Antibody Fv design against a DUF6314 domain-containing protein

The target was a DUF6314 domain-containing protein from Pseudomonadota.

Target sequence: MRDLRGFLEGAWRLRRRLEDRRGGRCGRFDGAAVFAPAGGELVYRERGVLRLGRYQGRAGRVYRYRFPAPGRADVAFEDGAAFHALDLGDGRCVVEHRCRDDIYRGRFHVAGPDAWQVVWLVAGPRKDQILTAGYQRVA

Starting Fv, with heavy (H:) and light (L:) chains each numbered sequentially: VH: EVQLQESGAELMKPGASVKISCKATGYTFTKYFLEWIKQRPGHSLEWIGEILPAIGLAYYNEKVKGKVTFTADASSNTAYMQLSSLTSEDSAVYYCARTDLYNSYWGQGTTLTVSS VL: DIELTQSPATLSVTPGDSVSLSCRASQSVKKKLHWYQQKSHESPRLLIKYANKLQSGIPSRFSGSGSGTDFTLSINSVETEDFGVYFCQQTNSLPYTFGGGTKLDIK

Predicted starting complex, target first:
Amino acid sequence: MRDLRGFLEGAWRLRRRLEDRRGGRCGRFDGAAVFAPAGGELVYRERGVLRLGRYQGRAGRVYRYRFPAPGRADVAFEDGAAFHALDLGDGRCVVEHRCRDDIYRGRFHVAGPDAWQVVWLVAGPRKDQILTAGYQRVA
Amino acid sequence: EVQLQESGAELMKPGASVKISCKATGYTFTKYFLEWIKQRPGHSLEWIGEILPAIGLAYYNEKVKGKVTFTADASSNTAYMQLSSLTSEDSAVYYCARTDLYNSYWGQGTTLTVSS
Amino acid sequence: DIELTQSPATLSVTPGDSVSLSCRASQSVKKKLHWYQQKSHESPRLLIKYANKLQSGIPSRFSGSGSGTDFTLSINSVETEDFGVYFCQQTNSLPYTFGGGTKLDIK
């Protein structure tokens, strides 16, 4: 990937599967995400519906993406705190983030010019989760 | 420069429906959420919800469920809010807005008056 | 829904005075609390984002502080153009909510 900013910018249809291995439950998040220019960054914003068992609720997230090099991004939370780096020069990347006692390991994969995926493994004293997200570009 | 231009004031009867427009210029309309805010006379601001124009995905405050519908037309860079079954409680100024991490851009407001 | 309680409801001051406006949330909103100014017959104007980040073009006499549940907007040496209504807004949880407002009046 030689232009990661250009690849990400715009709107994406988002489908995410949650597998809670501690509780033996599965969930799904269906919605959209947008990477929009703001203040020299791309601001990632997602919105969708989470379904987990009988629960159904609306949810969303915000991240900040800065691009120190054409194939690389630095990803931060909404408040600016560092989340992880991202290097998709070869279309794949493994990242790690520690949040208190929980460890988030992410595997990113560019599946084509209009598709990418990420799998998060979340492990901690009270968490054992797999989150599989697929992104499909909105034409 | 980012501008949001709303449609003109509306005088409506109870039970009717109305559609308020918000035309966006100065940015890529489909790349940002656009939100709607209500302000009744002498009251605070009430967030009604938002739409992502690229796919028409809308989120509504539960308090307005069944009252409002958001749509967007990407070819005209225009968002719409339709209010149905109007009552005097719907008399308010309605704003469209586009807020990001750093900035907030508001329409001039559309005054809706519902009277018999 | 997260309730934001603003106090006082009205504050009467003379130009040159320094003032503090309070916003209290019913539960933590972290730093996702924003301040708006609204003058008569105008759209709200963003002053402060994320508790303490001053909007470009807003005079430096405005400042914000706080996190969690207790937030303050401060105006150092109020000017005549500062009179109006001030609202806080939280964006930590959907639906987003606004406070009831503080009216800043000339004494």

All structures and binding outcomes described here were computed rather than measured.

Trial 1 made the replacement L:Y96P in CDR-L3, where the tyrosine had hydrogen-bonded to target Arg47. Predicted binding was essentially unchanged, and the starting design remained the running best. Proline made no lasting contact with the target, so that hydrogen bond appeared dispensable.

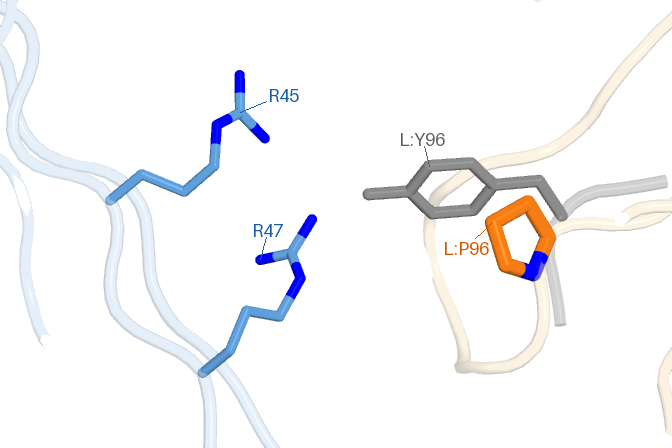
L:Y96P near target Arg45 and Arg47, with the old side chain in gray, the new one in orange and target residues in blue. These views use one predicted model apiece and draw its polar contacts as dashes; some don't hold up in repeat predictions, and the text doesn't count them.

Trial 2 tested H:L57D in CDR-H2, where the leucine had rested against target Gly31. The variant ranked higher and became the running best. Aspartate formed a salt bridge with target Arg13. H:Ile55 also gained contact with that arginine and H:Glu50 packed against target Arg47, while H:Asp100 lost touch with target Ala38. Pairing a charge with Arg13 was probably worth more than a nonpolar contact with glycine.

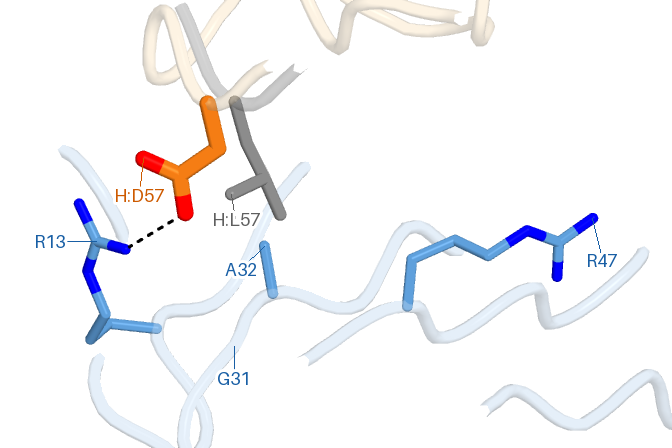
H:L57D with target Arg13, Gly31, Ala32 and Arg47.

Trial 3 combined H:L101E in CDR-H3 with L:T91V in CDR-L3. The leucine had lain against target Val43, Arg64 and Glu78, while the threonine had no regular partner on the target. The pair underperformed in silico and was dropped. H:Glu101 formed salt bridges with target Arg45 and Arg64 but sat close to the like charge of Glu78, which L:Val91 only grazed. Repulsion and the cost of burying a charge may have outweighed the new bridges, though neither replacement was tested alone.

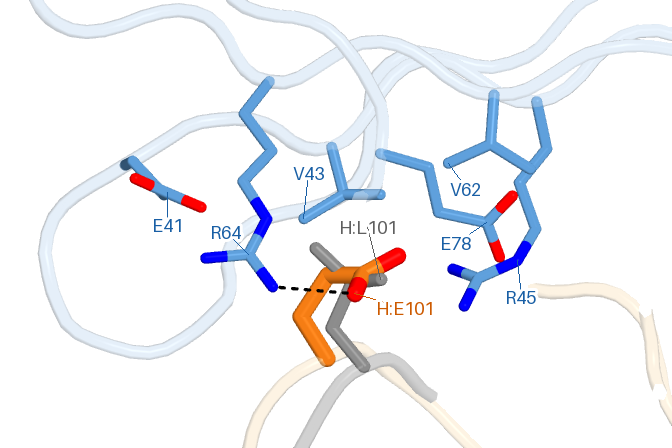
H:L101E among target Val43, Arg45, Arg64 and Glu78.

Trial 4 paired H:Y32V in CDR-H1 with L:K32Y in CDR-L1. The tyrosine had touched target Ala36 and hydrogen-bonded to the backbone of Pro37, and the lysine had formed a salt bridge with target Glu78. Predicted binding was much weaker, and neither replacement was kept. H:Val32 no longer held the target, and L:Tyr32 lay against Glu78 without balancing its charge. H:Lys31 also lost its salt bridge to target Glu9, and H:Leu101 its contact with Glu78. Losses at both sites could have contributed.

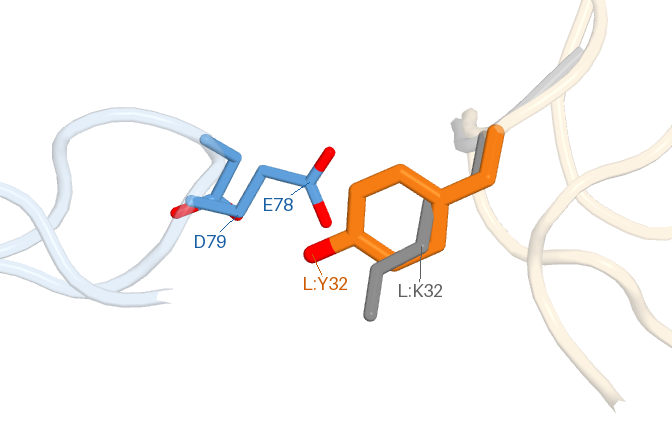
L:K32Y beside target Glu78 and Asp79.

Trial 5 introduced H:K31Y in CDR-H1 and L:P95T in CDR-L3. The lysine had formed a salt bridge with target Glu9, whereas the proline had made no consistent target contact. Together they were predicted to strengthen binding, and both entered the running best. H:Tyr31 hydrogen-bonded to Glu9 and spread across target Glu9, Gly10, Ala36 and Pro37, while L:Thr95 hydrogen-bonded to target Arg58. The ring's broader coverage, the threonine's new bond or both could explain the gain.

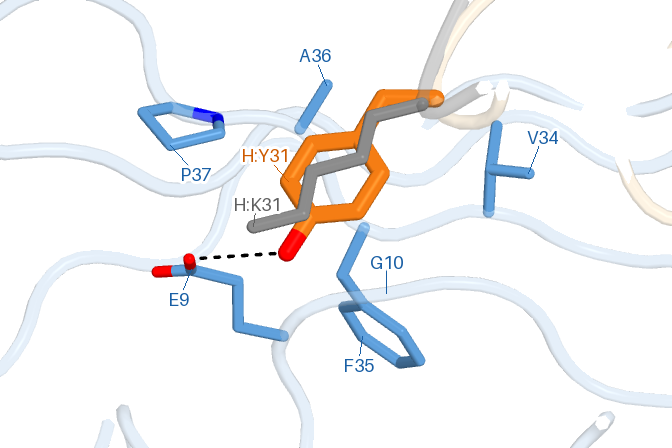
H:K31Y with target Glu9, Gly10, Ala36 and Pro37.

Trial 6 made the replacement L:L94I in CDR-L3, where the leucine had contacted target Arg58 and Ala59. This variant outperformed the running best in silico and took its place. Isoleucine kept those contacts, reached target Arg47 and made a backbone hydrogen bond to Arg58. Framework residue H:Trp47 also settled against Arg58, although H:Tyr31 lost target Ala36. Branching closer to the backbone may have seated the loop better between the arginines.

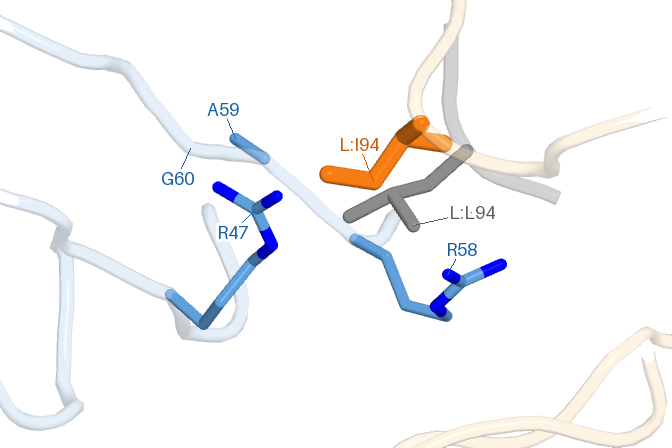
L:L94I with target Arg47, Arg58, Ala59 and Gly60.

Trial 7 restored the original leucine with H:D57L, replacing the aspartate that had paired with target Arg13. The reversion was expected to reduce affinity and was set aside. Leucine touched target Gly31 and Arg47, but the salt bridge was gone, and H:Tyr59 lost its hold on target Arg47 and Gly48. As in trial 2, aspartate seemed the better fit, perhaps also because it helped position the neighboring tyrosine.

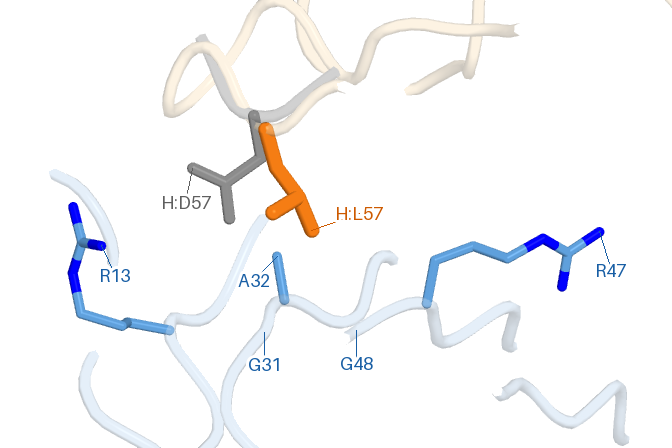
H:D57L with target Arg13, Gly31, Arg47 and Gly48.

Trial 8 tested H:E50L in CDR-H2, where the glutamate had lain against target Arg47 and formed a salt bridge with it. The variant ranked about level with the running best, which was retained. Leucine preserved the packing without the charge. New backbone hydrogen bonds linked H:Thr99 to target Arg45 and L:Ile94 to Arg47, while H:Trp47, L:Ile94 and L:Thr95 lost interactions with target Arg58. These gains and losses may have canceled out.

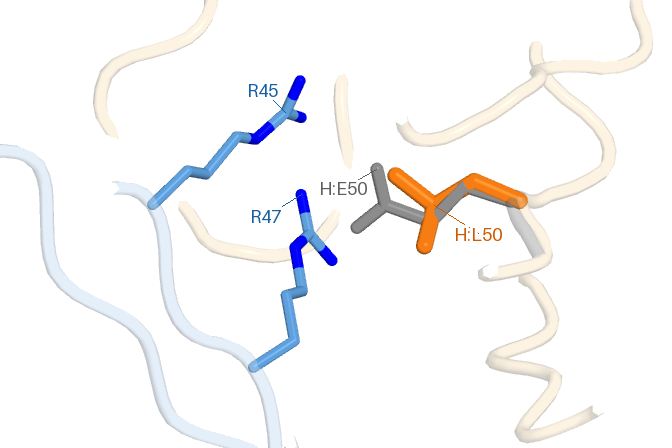
H:E50L near target Arg45 and Arg47.

Trial 9 combined H:F33P in CDR-H1 with H:D57L. The phenylalanine had covered target Val34, Arg45 and Arg47, and the aspartate had paired with target Arg13. The combination ranked far lower and was discarded. H:Pro33 touched only Arg45 and H:Leu57 only target Gly48. H:Tyr59 lost Arg47 and H:Ile55 lost target Val138, despite new contacts elsewhere that included a salt bridge from H:Glu50 to target Arg58. Since H:D57L alone had cost less, removing the ring or constraining the backbone with proline probably added to the penalty.

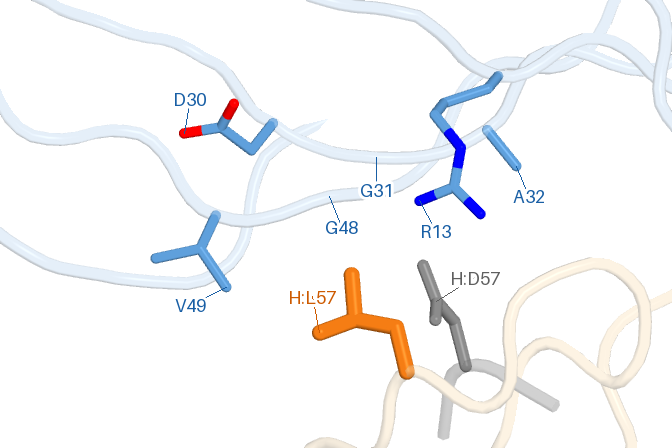
H:D57L with target Arg13, Gly31 and Gly48.

Trial 10 made the replacement H:Y102F in CDR-H3. The tyrosine had rested on target Ala38 and Gly39 and hydrogen-bonded to target Glu41 and Arg64. No clear change in affinity was predicted, so tyrosine stayed. Phenylalanine retained only the Ala38 contact. The hydroxyl's bonds apparently added little, perhaps because water could satisfy the same partners.

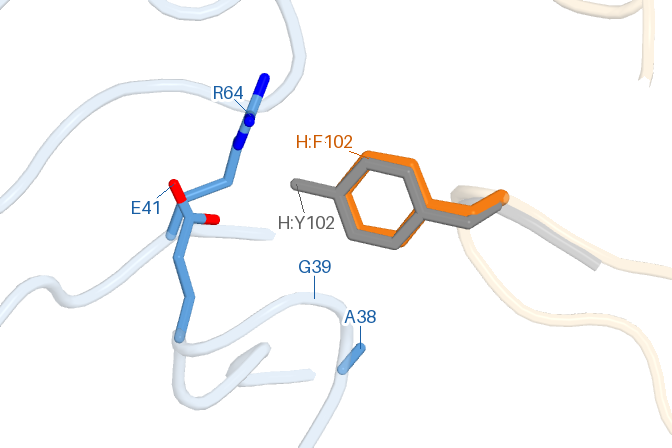
H:Y102F with target Ala38, Gly39, Glu41 and Arg64.

Trial 11 tested H:Y59L in CDR-H2. The tyrosine had hydrogen-bonded to the backbone of target Arg47 and lain against Arg47, Gly48 and Arg58. Predicted binding became much weaker, and the replacement was rejected. Leucine reached only Arg58. H:Phe33 also lost target Val34, H:Trp47 lost Arg58, and the L:Ile94 backbone bond to Arg58 disappeared. The tyrosine's ring and hydroxyl probably anchored this whole patch in a way that a shorter aliphatic side chain could not.

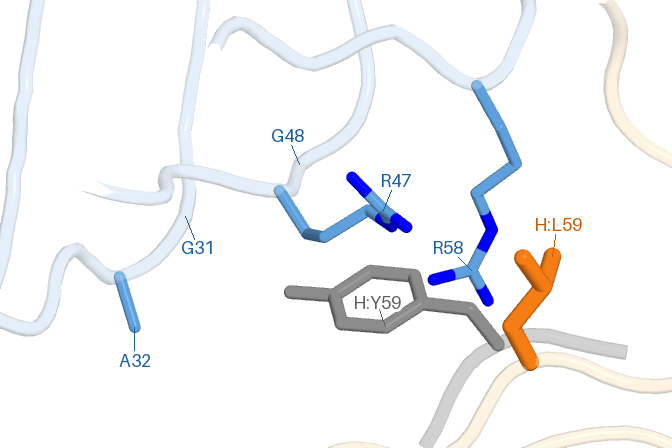
H:Y59L with target Arg47, Gly48 and Arg58.

Trial 12 placed H:A54F and H:D57Y together in CDR-H2. The alanine had only brushed target Ala11 and Val138, and the aspartate had formed the salt bridge with target Arg13. The pair underperformed by a wide margin in silico and was not kept. H:Phe54 contacted target Val138 and Ala139, and H:Tyr57 met target Gly48. Gone were the salt bridge, the H:Ile55 contact with Arg13, the H:Trp47 contact with target Arg58 and the H:Tyr59 bond to target Arg47. Losing the charge likely hurt, and the bulky rings may have displaced the loop, but the effects could not be separated.

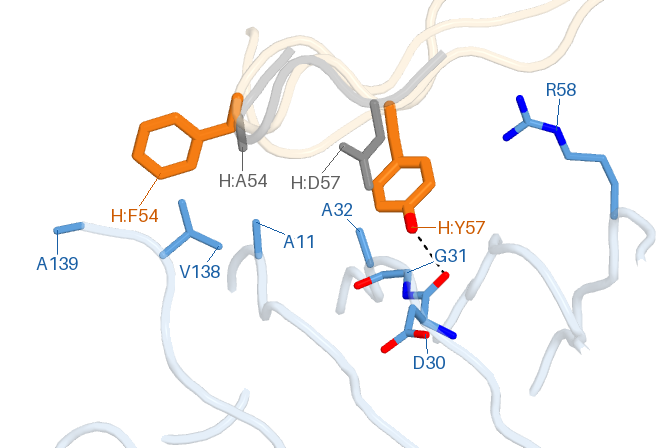
H:D57Y and H:A54F with target Ala11, Gly31, Val138 and Ala139.

Trial 13 tested H:Y32H, replacing the tyrosine that had touched target Ala36 and bonded to the backbone of Pro37. Predicted binding stayed about the same, and the running best was unchanged. Histidine lost the hydrogen bond and only skimmed Ala36. This suggested that losing those contacts did not by itself explain trial 4.

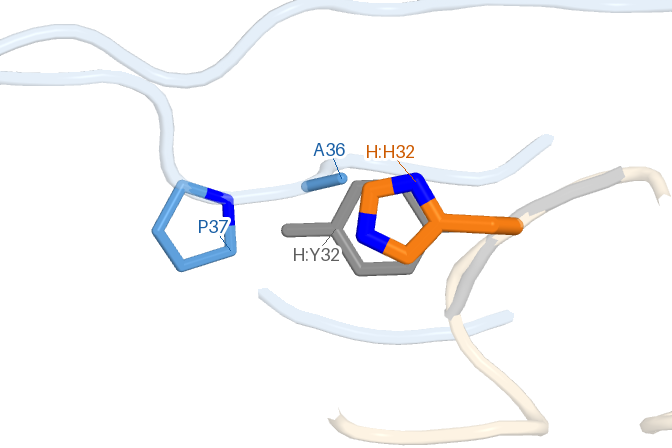
H:Y32H beside target Ala36 and Pro37.

Trial 14 made the replacement H:E50G, removing the glutamate that had packed and paired with target Arg47. The variant ranked much like the running best and was not adopted. Glycine made only slight contact with Arg47, and L:Ile94 lost its own, but H:Glu35 formed a new salt bridge with that arginine. This alternative partner may have compensated, and as in trial 8, H:Glu50 appeared replaceable.

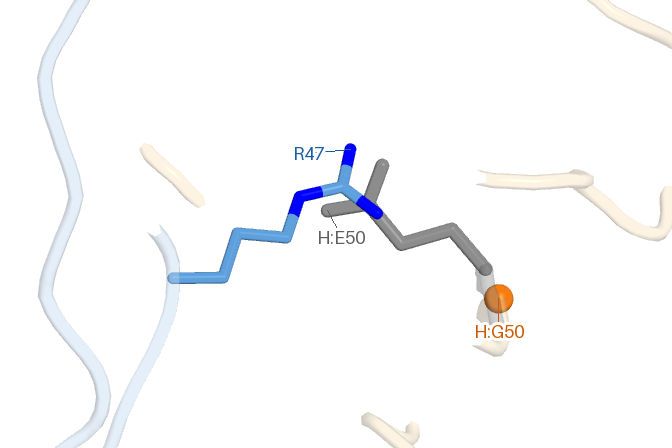
H:E50G beside target Arg47.

The best design overall came from trial 6 and carried H:K31Y, H:L57D, L:L94I and L:P95T. It ranked far higher than the starting design, and its interface was modelled with confidence.

Final design: VH: EVQLQESGAELMKPGASVKISCKATGYTFTYYFLEWIKQRPGHSLEWIGEILPAIGDAYYNEKVKGKVTFTADASSNTAYMQLSSLTSEDSAVYYCARTDLYNSYWGQGTTLTVSS VL: DIELTQSPATLSVTPGDSVSLSCRASQSVKKKLHWYQQKSHESPRLLIKYANKLQSGIPSRFSGSGSGTDFTLSINSVETEDFGVYFCQQTNSITYTFGGGTKLDIK

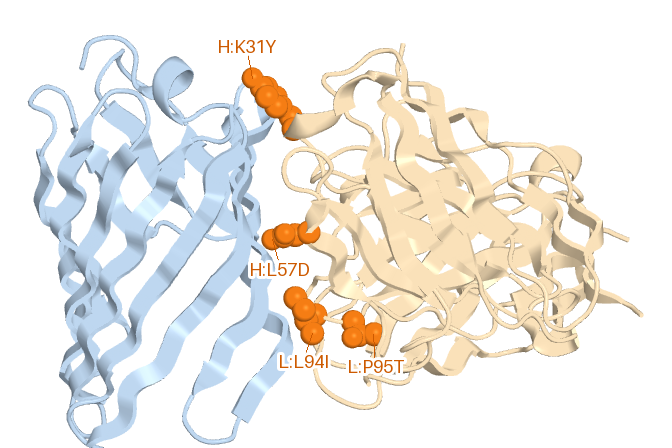
The final complex, with the target in pale blue, the binder in pale orange and side chains that differ from the start as orange spheres.

The predictions favored a binder that met this arginine-rich surface with a well-placed negative charge and close packing. The clearest preferences were aspartate at H:57 opposite target Arg13, tyrosine at H:59 across target Arg47, Gly48 and Arg58, and isoleucine over leucine at L:94 between Arg47 and Arg58. Tyrosine at H:31, over target Glu9, Gly10 and Pro37, and threonine at L:95, bonded to Arg58, were favored as a pair. Combined replacements gave less direct support for keeping an aromatic ring at H:33, a nonpolar side chain at H:101 and lysine at L:32 opposite target Glu78.

Not every polar contact mattered to predicted binding: H:Glu50, H:Tyr32, H:Tyr102 and L:Tyr96 each tolerated a replacement that removed a salt bridge or hydrogen bond. The predictions argued against giving up the H:57 charge or the H:59 tyrosine and, more tentatively, against proline at H:33, bulky rings at H:54 and H:57 together, and an acidic side chain close to target Glu78.